The target is an HMA domain-containing protein from rosids.

Target sequence: MKQKIVIKVQMNCQKCRTKALKVVASANGVNFLGLEGDDKDKVVVIGDGMDAVKLINCLRKKVGHSDIISLGEVEAK

Starting nanobody, numbered sequentially along the chain: QVQLVESGGALVQPGGSLRLSCAASGFTLSGSVVRWYRQAPGKEREWVAGMFILIGDTSYEDSVKGRFTISRDDARNTVYLQMNSLKPEDTAVYYCNVGNYYDYWGQGTQVTVSS

The two are predicted to dock like this:
């Protein structure tokens, strides 16, 4: 069963946005990676077996203030 | 309807090159992770290469690094695998996998490297 995680990340510049996306891309189990929100400040991640706690901690350490906005299971369409 | 269609598999001599294509229809590849796998007769399917479409980052299995290159054509909604310096050990059916809400797989394309 796939998980969907939406994370709001404080990103001050384009390089910070790219870094956030690369941090997420390095996580285990990622199948989808996108940006949402008017300011493109929400990272959308879909995948299997992802560790949301490890991911948010890594973002906070390497990029900046980050909060999980939603975390849930995704049904097959 | 949603489909992935691999193409470009052929018989080639050692040292030769091939370019495989994975064409998606019924959805856009935007945001998806695209992966190439291969399966030789009697062996388990193994990961070969992957690309995060949003950022363009690529990764490769160690035995193909420097020889294979994954690329994309967003206008054609297609991902490619350029295979250079082919070896008999690369002989396999190559599969394209696209991740998003679903796991999509193509039918596979046969690559044979033989003198």
């Amino acid at each position: 069963m796939k998980q969907k995680i939406v994370i709001k990340v404080q990103m001050n510049c384009q390089k910070c946005r790219t870094k956030a996306l690369k941090v997420v891309a390095s996580a285990n189990g990622v199948n989808f990676l996108g940006l949402e929100g008017d300011d493109k400040d929400k990272v959308v991640v879909i995948g299997d077996g992802m560790d949301a706690v490890k991911l948010i901690n890594c973002l906070r350490k390497k990029v900046g203030h980050s909060d999980i906005i939603s975390l849930g299971e995704v049904e097959a369409k | 309807q949603v489909q992935l269609v691999e193409s470009g598999g052929a018989l080639v001599q050692p040292g030769g090159s091939l370019r495989l294509s994975c064409a998606a229809s019924g959805f856009t590849l935007s945001g998806s992770v695209v992966r190439w796998y291969r399966q030789a007769p009697g062996k388990e399917r193994e990961w070969v290469a992957g690309m995060f479409i949003l950022i363009g980052d690529t990764s490769y299995e160690d035995s193909v690094k420097g020889r294979f290159t994954i690329s994309r054509d967003d206008a054609r909604n297609t991902v490619y695998l350029q295979m250079n310096s082919l070896k008999p050990e690369d002989t396999a059916v190559y599969y394209c996998n696209v991740g998003n809400y679903y796991d999509y797989w193509g039918q596979g394309t046969q690559v044979t490297v033989s003198s």

All structures and binding outcomes described here come from computation, and none has been measured.

## Mutant 1: position 55

Changing I to L at position 55, in CDR2, is disfavored by the calculation. The original isoleucine rests against L21 and K22 of the target helix, while the mutant has no reliably placed complex. Both side chains are hydrophobic and equal in size, so shape may matter: isoleucine branches at the beta carbon, next to the backbone, and leucine one carbon farther out. The starting design remains the current lead.

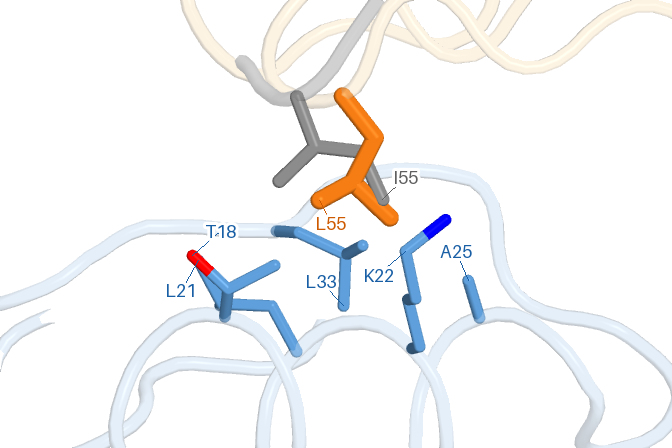
I to L at position 55 near target L21 and K22, with the old side chain gray, the new one orange and target residues blue. The close-ups each come from a single predicted structure, whose polar contacts are dashed; a bond that most other predictions lack is treated as absent in the text.

## Mutant 2: position 102

With Y to Q at position 102, in CDR3, the calculation shows no real preference. Tyrosine touches target A76 and K77 and hydrogen-bonds to the K77 backbone, whereas glutamine keeps only a contact with K77. The ring and its hydrogen bond appear dispensable, but the mutation is not kept.

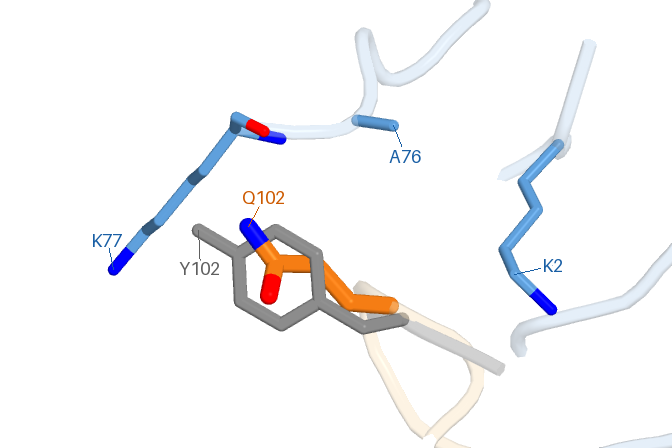
Y to Q at position 102, with target A76 and K77.

## Mutant 3: positions 33 and 103

V to I at position 33 together with D to E at position 103 is disfavored. In the current lead, V33 of CDR1 lies against target N31, and their backbones hydrogen-bond. D103 of CDR3 forms a salt bridge with target K2, close to the like-charged target D48. Each mutation adds one carbon, but with no dependable model of the complex, neither can be singled out here.

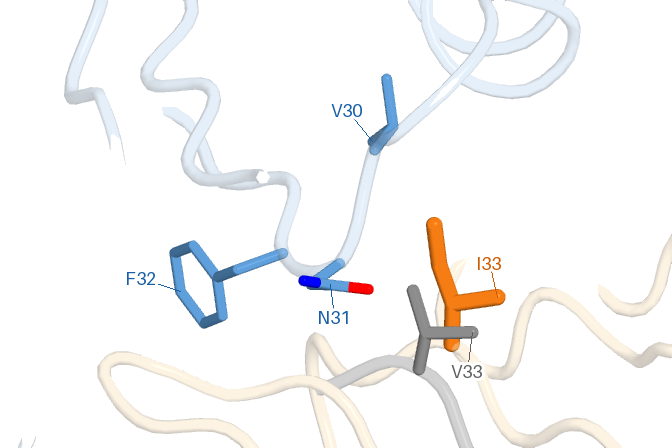
V to I at position 33, with target V30, N31 and F32.

## Mutant 4: position 31

G to R at position 31, in CDR1, is strongly disfavored by the calculation. Glycine makes a backbone-to-backbone hydrogen bond with L33 on a target strand, and the arginine mutant cannot be placed with confidence. A long, flexible, positively charged side chain may be hard to accommodate where the two backbones meet.

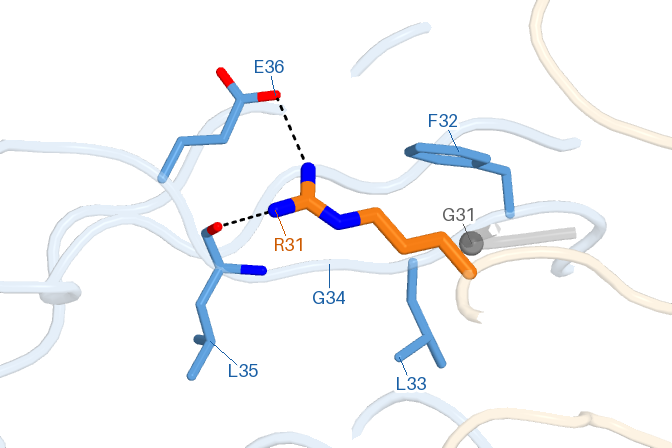
G to R at position 31, with target F32, L33 and G34.

## Mutant 5: positions 31 and 52

Pairing G to L at position 31 with F to T at position 52 is also heavily disfavored. Besides the backbone bond at G31, the current lead has F52 of CDR2 covering a hydrophobic patch formed by target A25, V30 and L33. The mutant adds bulk at one site and a polar hydroxyl at the other. Its binding mode is uncertain, and either mutation could be responsible.

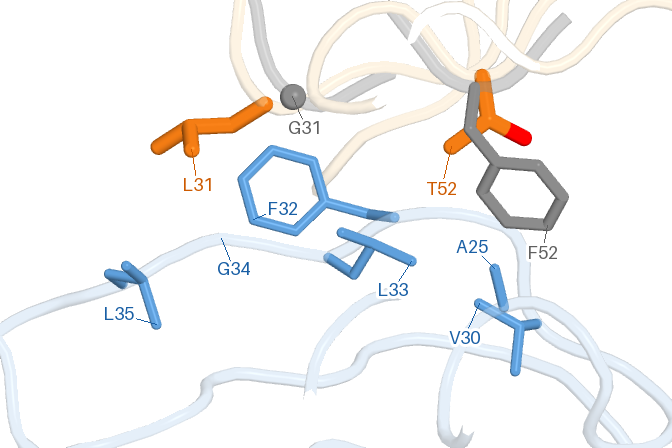
G to L at position 31 and F to T at position 52, with target A25, V30 and L33.

## Mutant 6: position 33

On its own, V to I at position 33 is disfavored, and again no trustworthy complex emerges. This mutation is therefore enough to hurt without the glutamate of mutant 3. Valine sits right where the backbone pairs with target N31, so there may be little tolerance for an extra carbon.

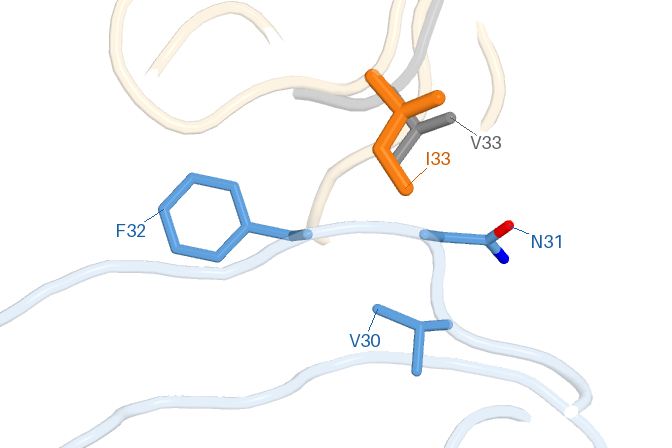
V to I at position 33, beside target N31 and F32.

## Mutant 7: position 99

G to V at position 99, in CDR3, is disfavored by the calculation. The glycine only grazes target N31, and the mutant's placement is uncertain, so contacts explain little. Valine may crowd its neighbors or restrict a backbone shape that glycine permits.

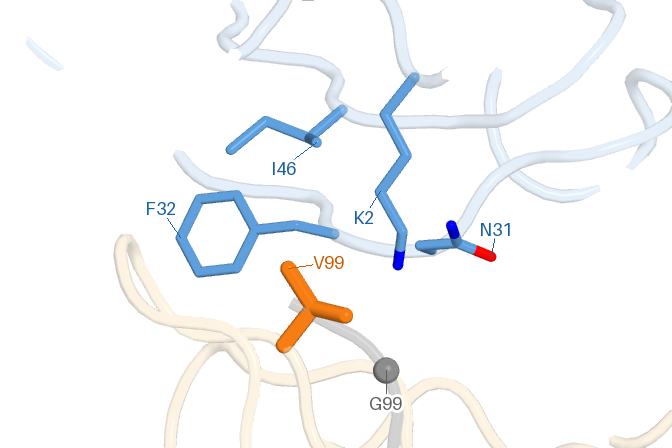
G to V at position 99, with target N31 and F32.

## Mutant 8: position 52

For F to D at position 52, the result is strongly unfavorable, with no convincing bound arrangement. Aspartate would bring a negative charge to the patch of target A25, V30 and L33 that phenylalanine covers. Removing water from a charge without supplying a partner is costly, which plausibly explains the result.

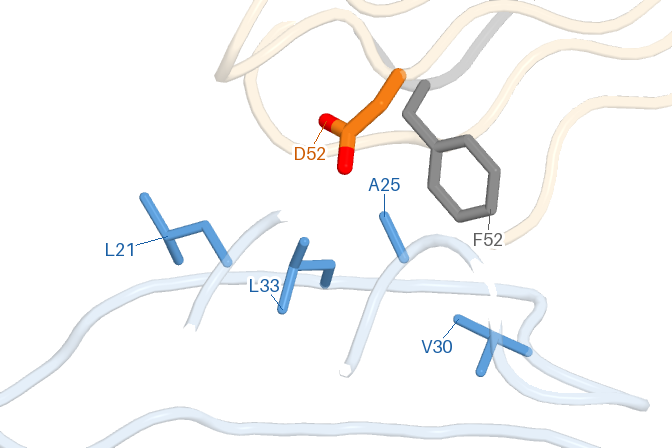
F to D at position 52, with target A25, V30 and L33.

## Mutant 9: positions 101 and 102

Y to V at position 101 plus Y to W at position 102 is neither favored nor disfavored. Valine retains the contact with target V74 but loses the one with I46. Tryptophan still meets target A76 and K77, without the hydrogen bond. This part of CDR3 seems tolerant, although the two effects could cancel. The starting design is still the current lead.

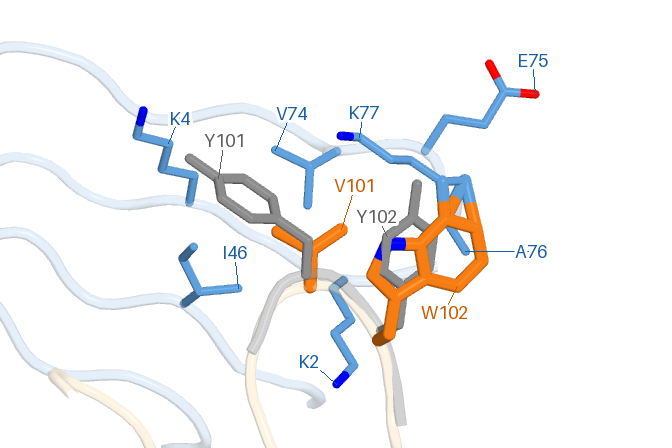
Y to V at position 101 and Y to W at position 102, with target I46, V74, A76 and K77.

## Mutant 10: positions 54 and 102

L to I at position 54, in CDR2, combined with Y to Q at position 102 is favored by the calculation. Isoleucine meets the same target residues as leucine: L21, L33 and G34. Glutamine only brushes target K2 and K77. Elsewhere, binder Y101 gains contact with target K4, and binder D103 no longer sits near target D48, perhaps easing repulsion.

Because the glutamine alone was neutral in mutant 2, the gain probably involves I54, by itself or in combination. Its shape may suit the hydrophobic surface better. Both mutations enter the current lead.

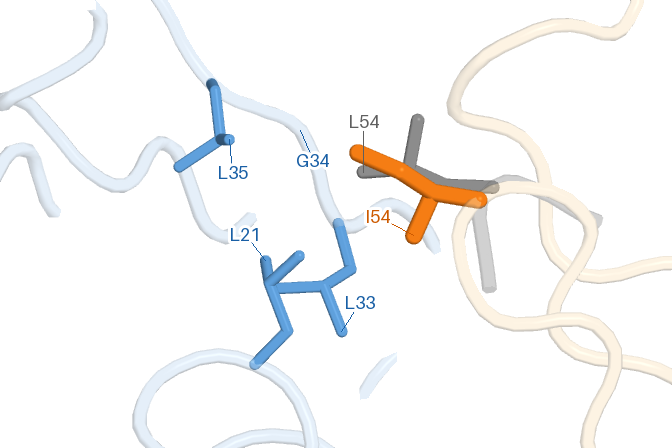
L to I at position 54, with target L21, L33 and G34.

## Mutant 11: positions 52 and 100

F to A at position 52 with N to G at position 100 is favored, and both are carried forward. Alanine makes only light contact with target A25 and L33. In CDR3, the asparagine's contact with target F32 gives way to a hydrogen bond from the glycine backbone to target K2. Binder I54 loses touch with target G34, and binder D103 is again near target D48.

The new hydrogen bond may contribute, but neither mutation is tested alone. A large ring at position 52 is evidently not essential here, which suggests that the aspartate of mutant 8 suffered from its charge more than its small size.

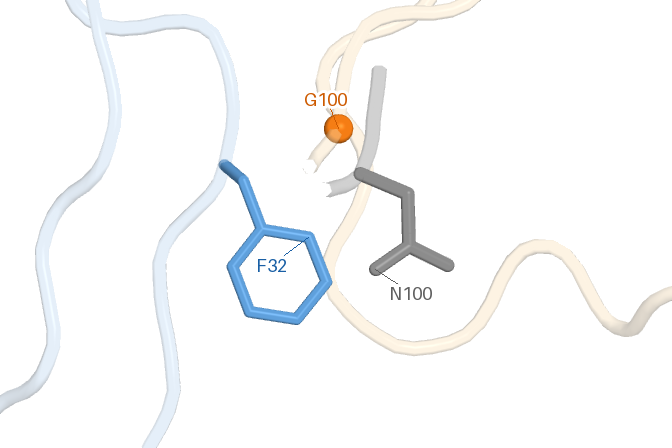
N to G at position 100, with target F32.

## Mutant 12: positions 31 and 103

G to P at position 31 alongside D to E at position 103 is disfavored relative to the current lead. Proline preserves the backbone bond with target L33 and adds contact with F32. Binder I55 and Y101 also gain contacts, with target A25 and F32 respectively. Glutamate, however, makes only a glancing contact with target K2, and the salt bridge is gone. That loss or proline's rigidity may outweigh the added contacts.

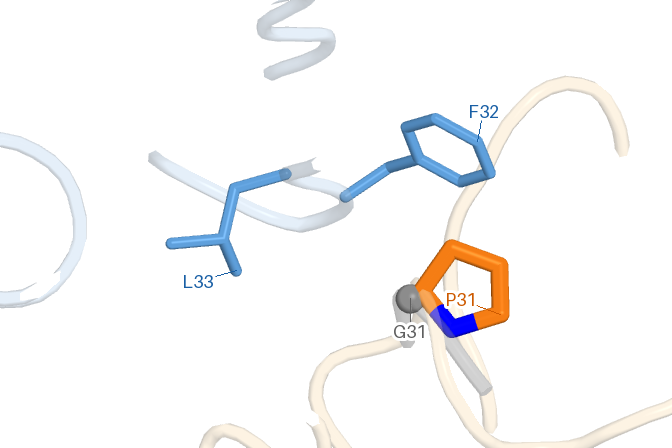
G to P at position 31, with target F32 and L33.

## Mutant 13: position 31

G to H at position 31 is favored by the calculation and joins the current lead. Histidine keeps the backbone bond to target L33 while settling against F32 and L33. Its compact, flat ring probably adds useful contact without disturbing the pairing. The site can thus hold a side chain, although arginine and leucine were tried in the starting design, so the comparison is imperfect.

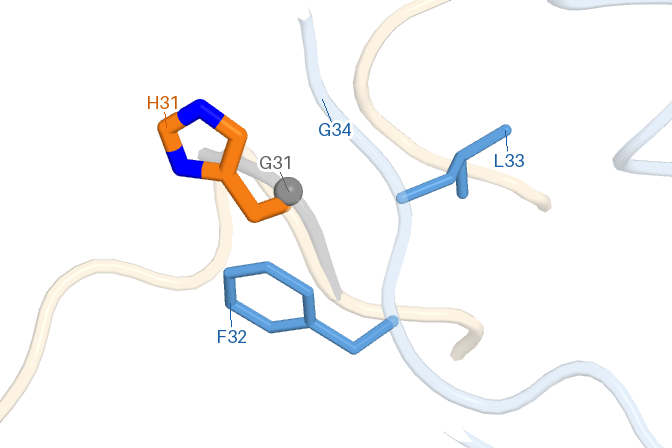
G to H at position 31, with target F32, L33 and G34.

## Mutant 14: position 100

Making G to Q at position 100 gives a strongly disfavored mutant. The backbone hydrogen bond to target K2 disappears, leaving only faint contacts with target K2, N31, F32 and I46. Neighboring binder Y101 gains contact with target V74 but loses a hydrogen bond to K4. Glycine likely allows a loop shape that supports both bonds, so it stays.

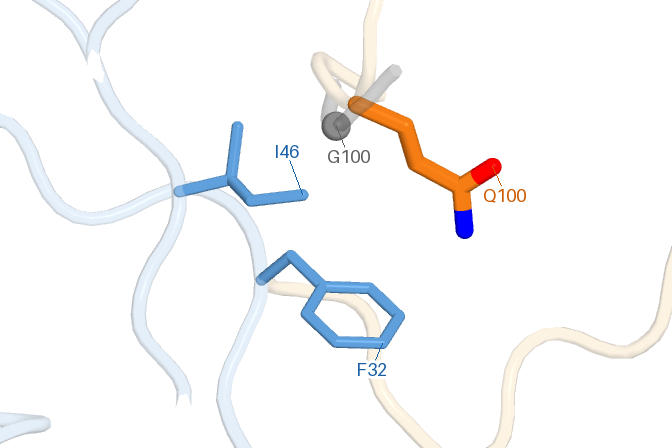
G to Q at position 100, with target F32 and I46.

## Mutant 15: position 55

I to V at position 55 is favored, giving a new current lead. Valine touches target L21 and K22 just as isoleucine does, so the contacts alone do not explain the gain. Taken with the leucine of mutant 1, it suggests that a compact, beta-branched side chain fits this helix best.

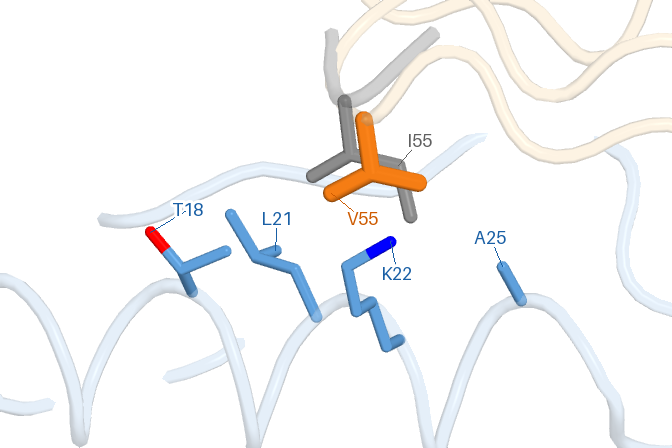
I to V at position 55, with target L21 and K22.

## Mutant 16: positions 31 and 33

Together, H to Y at position 31 and V to I at position 33 are strongly disfavored by the calculation. Both backbone bonds survive. Tyrosine still meets target F32 but trades side-chain contact with L33 for G34. Isoleucine adds target L33 to valine's contacts with V30 and N31, while binder Y101 loses its close fit against target K4. Crowding is plausible, and isoleucine was already unfavorable alone, so tyrosine's share is unknown. Neither is kept.

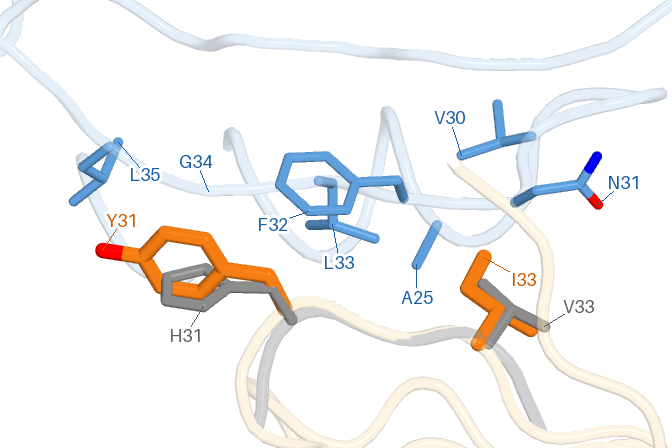
H to Y at position 31 and V to I at position 33, with target N31, F32, L33 and G34.

## Mutant 17: positions 55 and 57

V to N at position 55 with D to S at position 57 is disfavored by a wide margin, and the complex cannot be modelled reliably. In the current lead, V55 lies against target L21 and K22, and D57 of CDR2 forms a salt bridge with K22. The mutant makes the first site polar and removes the charge from the second, and either could be costly.

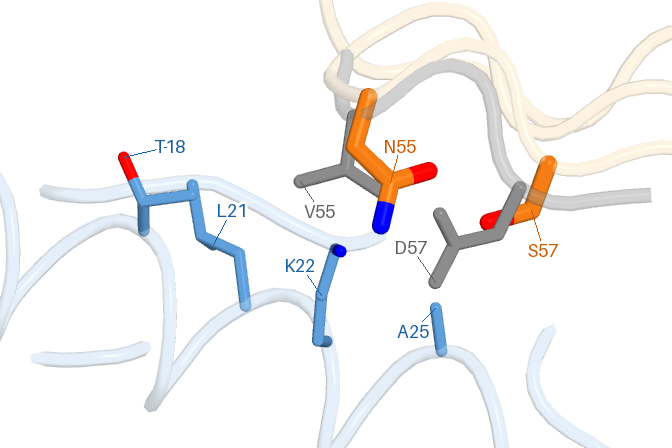
V to N at position 55 and D to S at position 57, with target L21 and K22.

## What the predictions favor

The best design is mutant 15, which carries H31, A52, I54, V55, G100 and Q102. It is strongly favored over the start, and its predicted interface is confident.

Final sequence: QVQLVESGGALVQPGGSLRLSCAASGFTLSHSVVRWYRQAPGKEREWVAGMAIIVGDTSYEDSVKGRFTISRDDARNTVYLQMNSLKPEDTAVYYCNVGGYQDYWGQGTQVTVSS

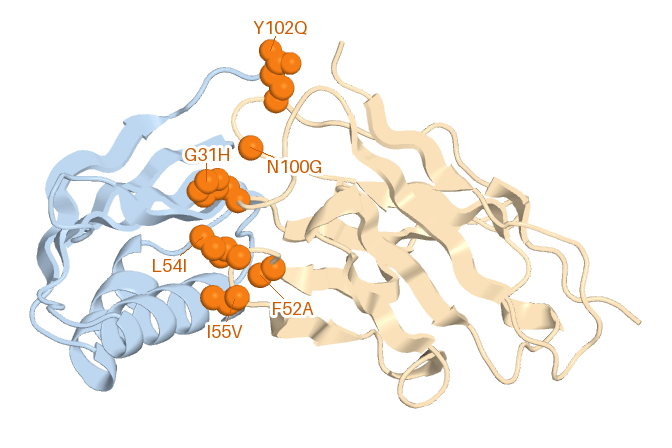
The whole final complex, with the target pale blue, the binder pale orange and side chains that differ from the start as orange spheres.

The predictions favor a binder whose backbone pairs with the target strand at N31 and L33. Histidine suits binder position 31 and valine position 33. Binder R35, never varied, adds hydrogen bonds to target N31 and the V30 backbone.

Around target L21, K22 and L33, the models favor beta-branched hydrophobic residues, I54 and V55, with alanine accepted at position 52 alongside G100. Binder D57 and D103 supply salt bridges to target K22 and K2, though neither is tested alone. In CDR3, glycine is preferred at positions 99 and 100, Y101 reaches target K4 and I46, and position 102 is permissive.

The changes to avoid, according to the calculation, are arginine at 31, isoleucine at 33, a negative charge at 52, leucine at 55, valine at 99, glutamine at 100, and the combined loss of the hydrophobic side chain at 55 and the charge at 57.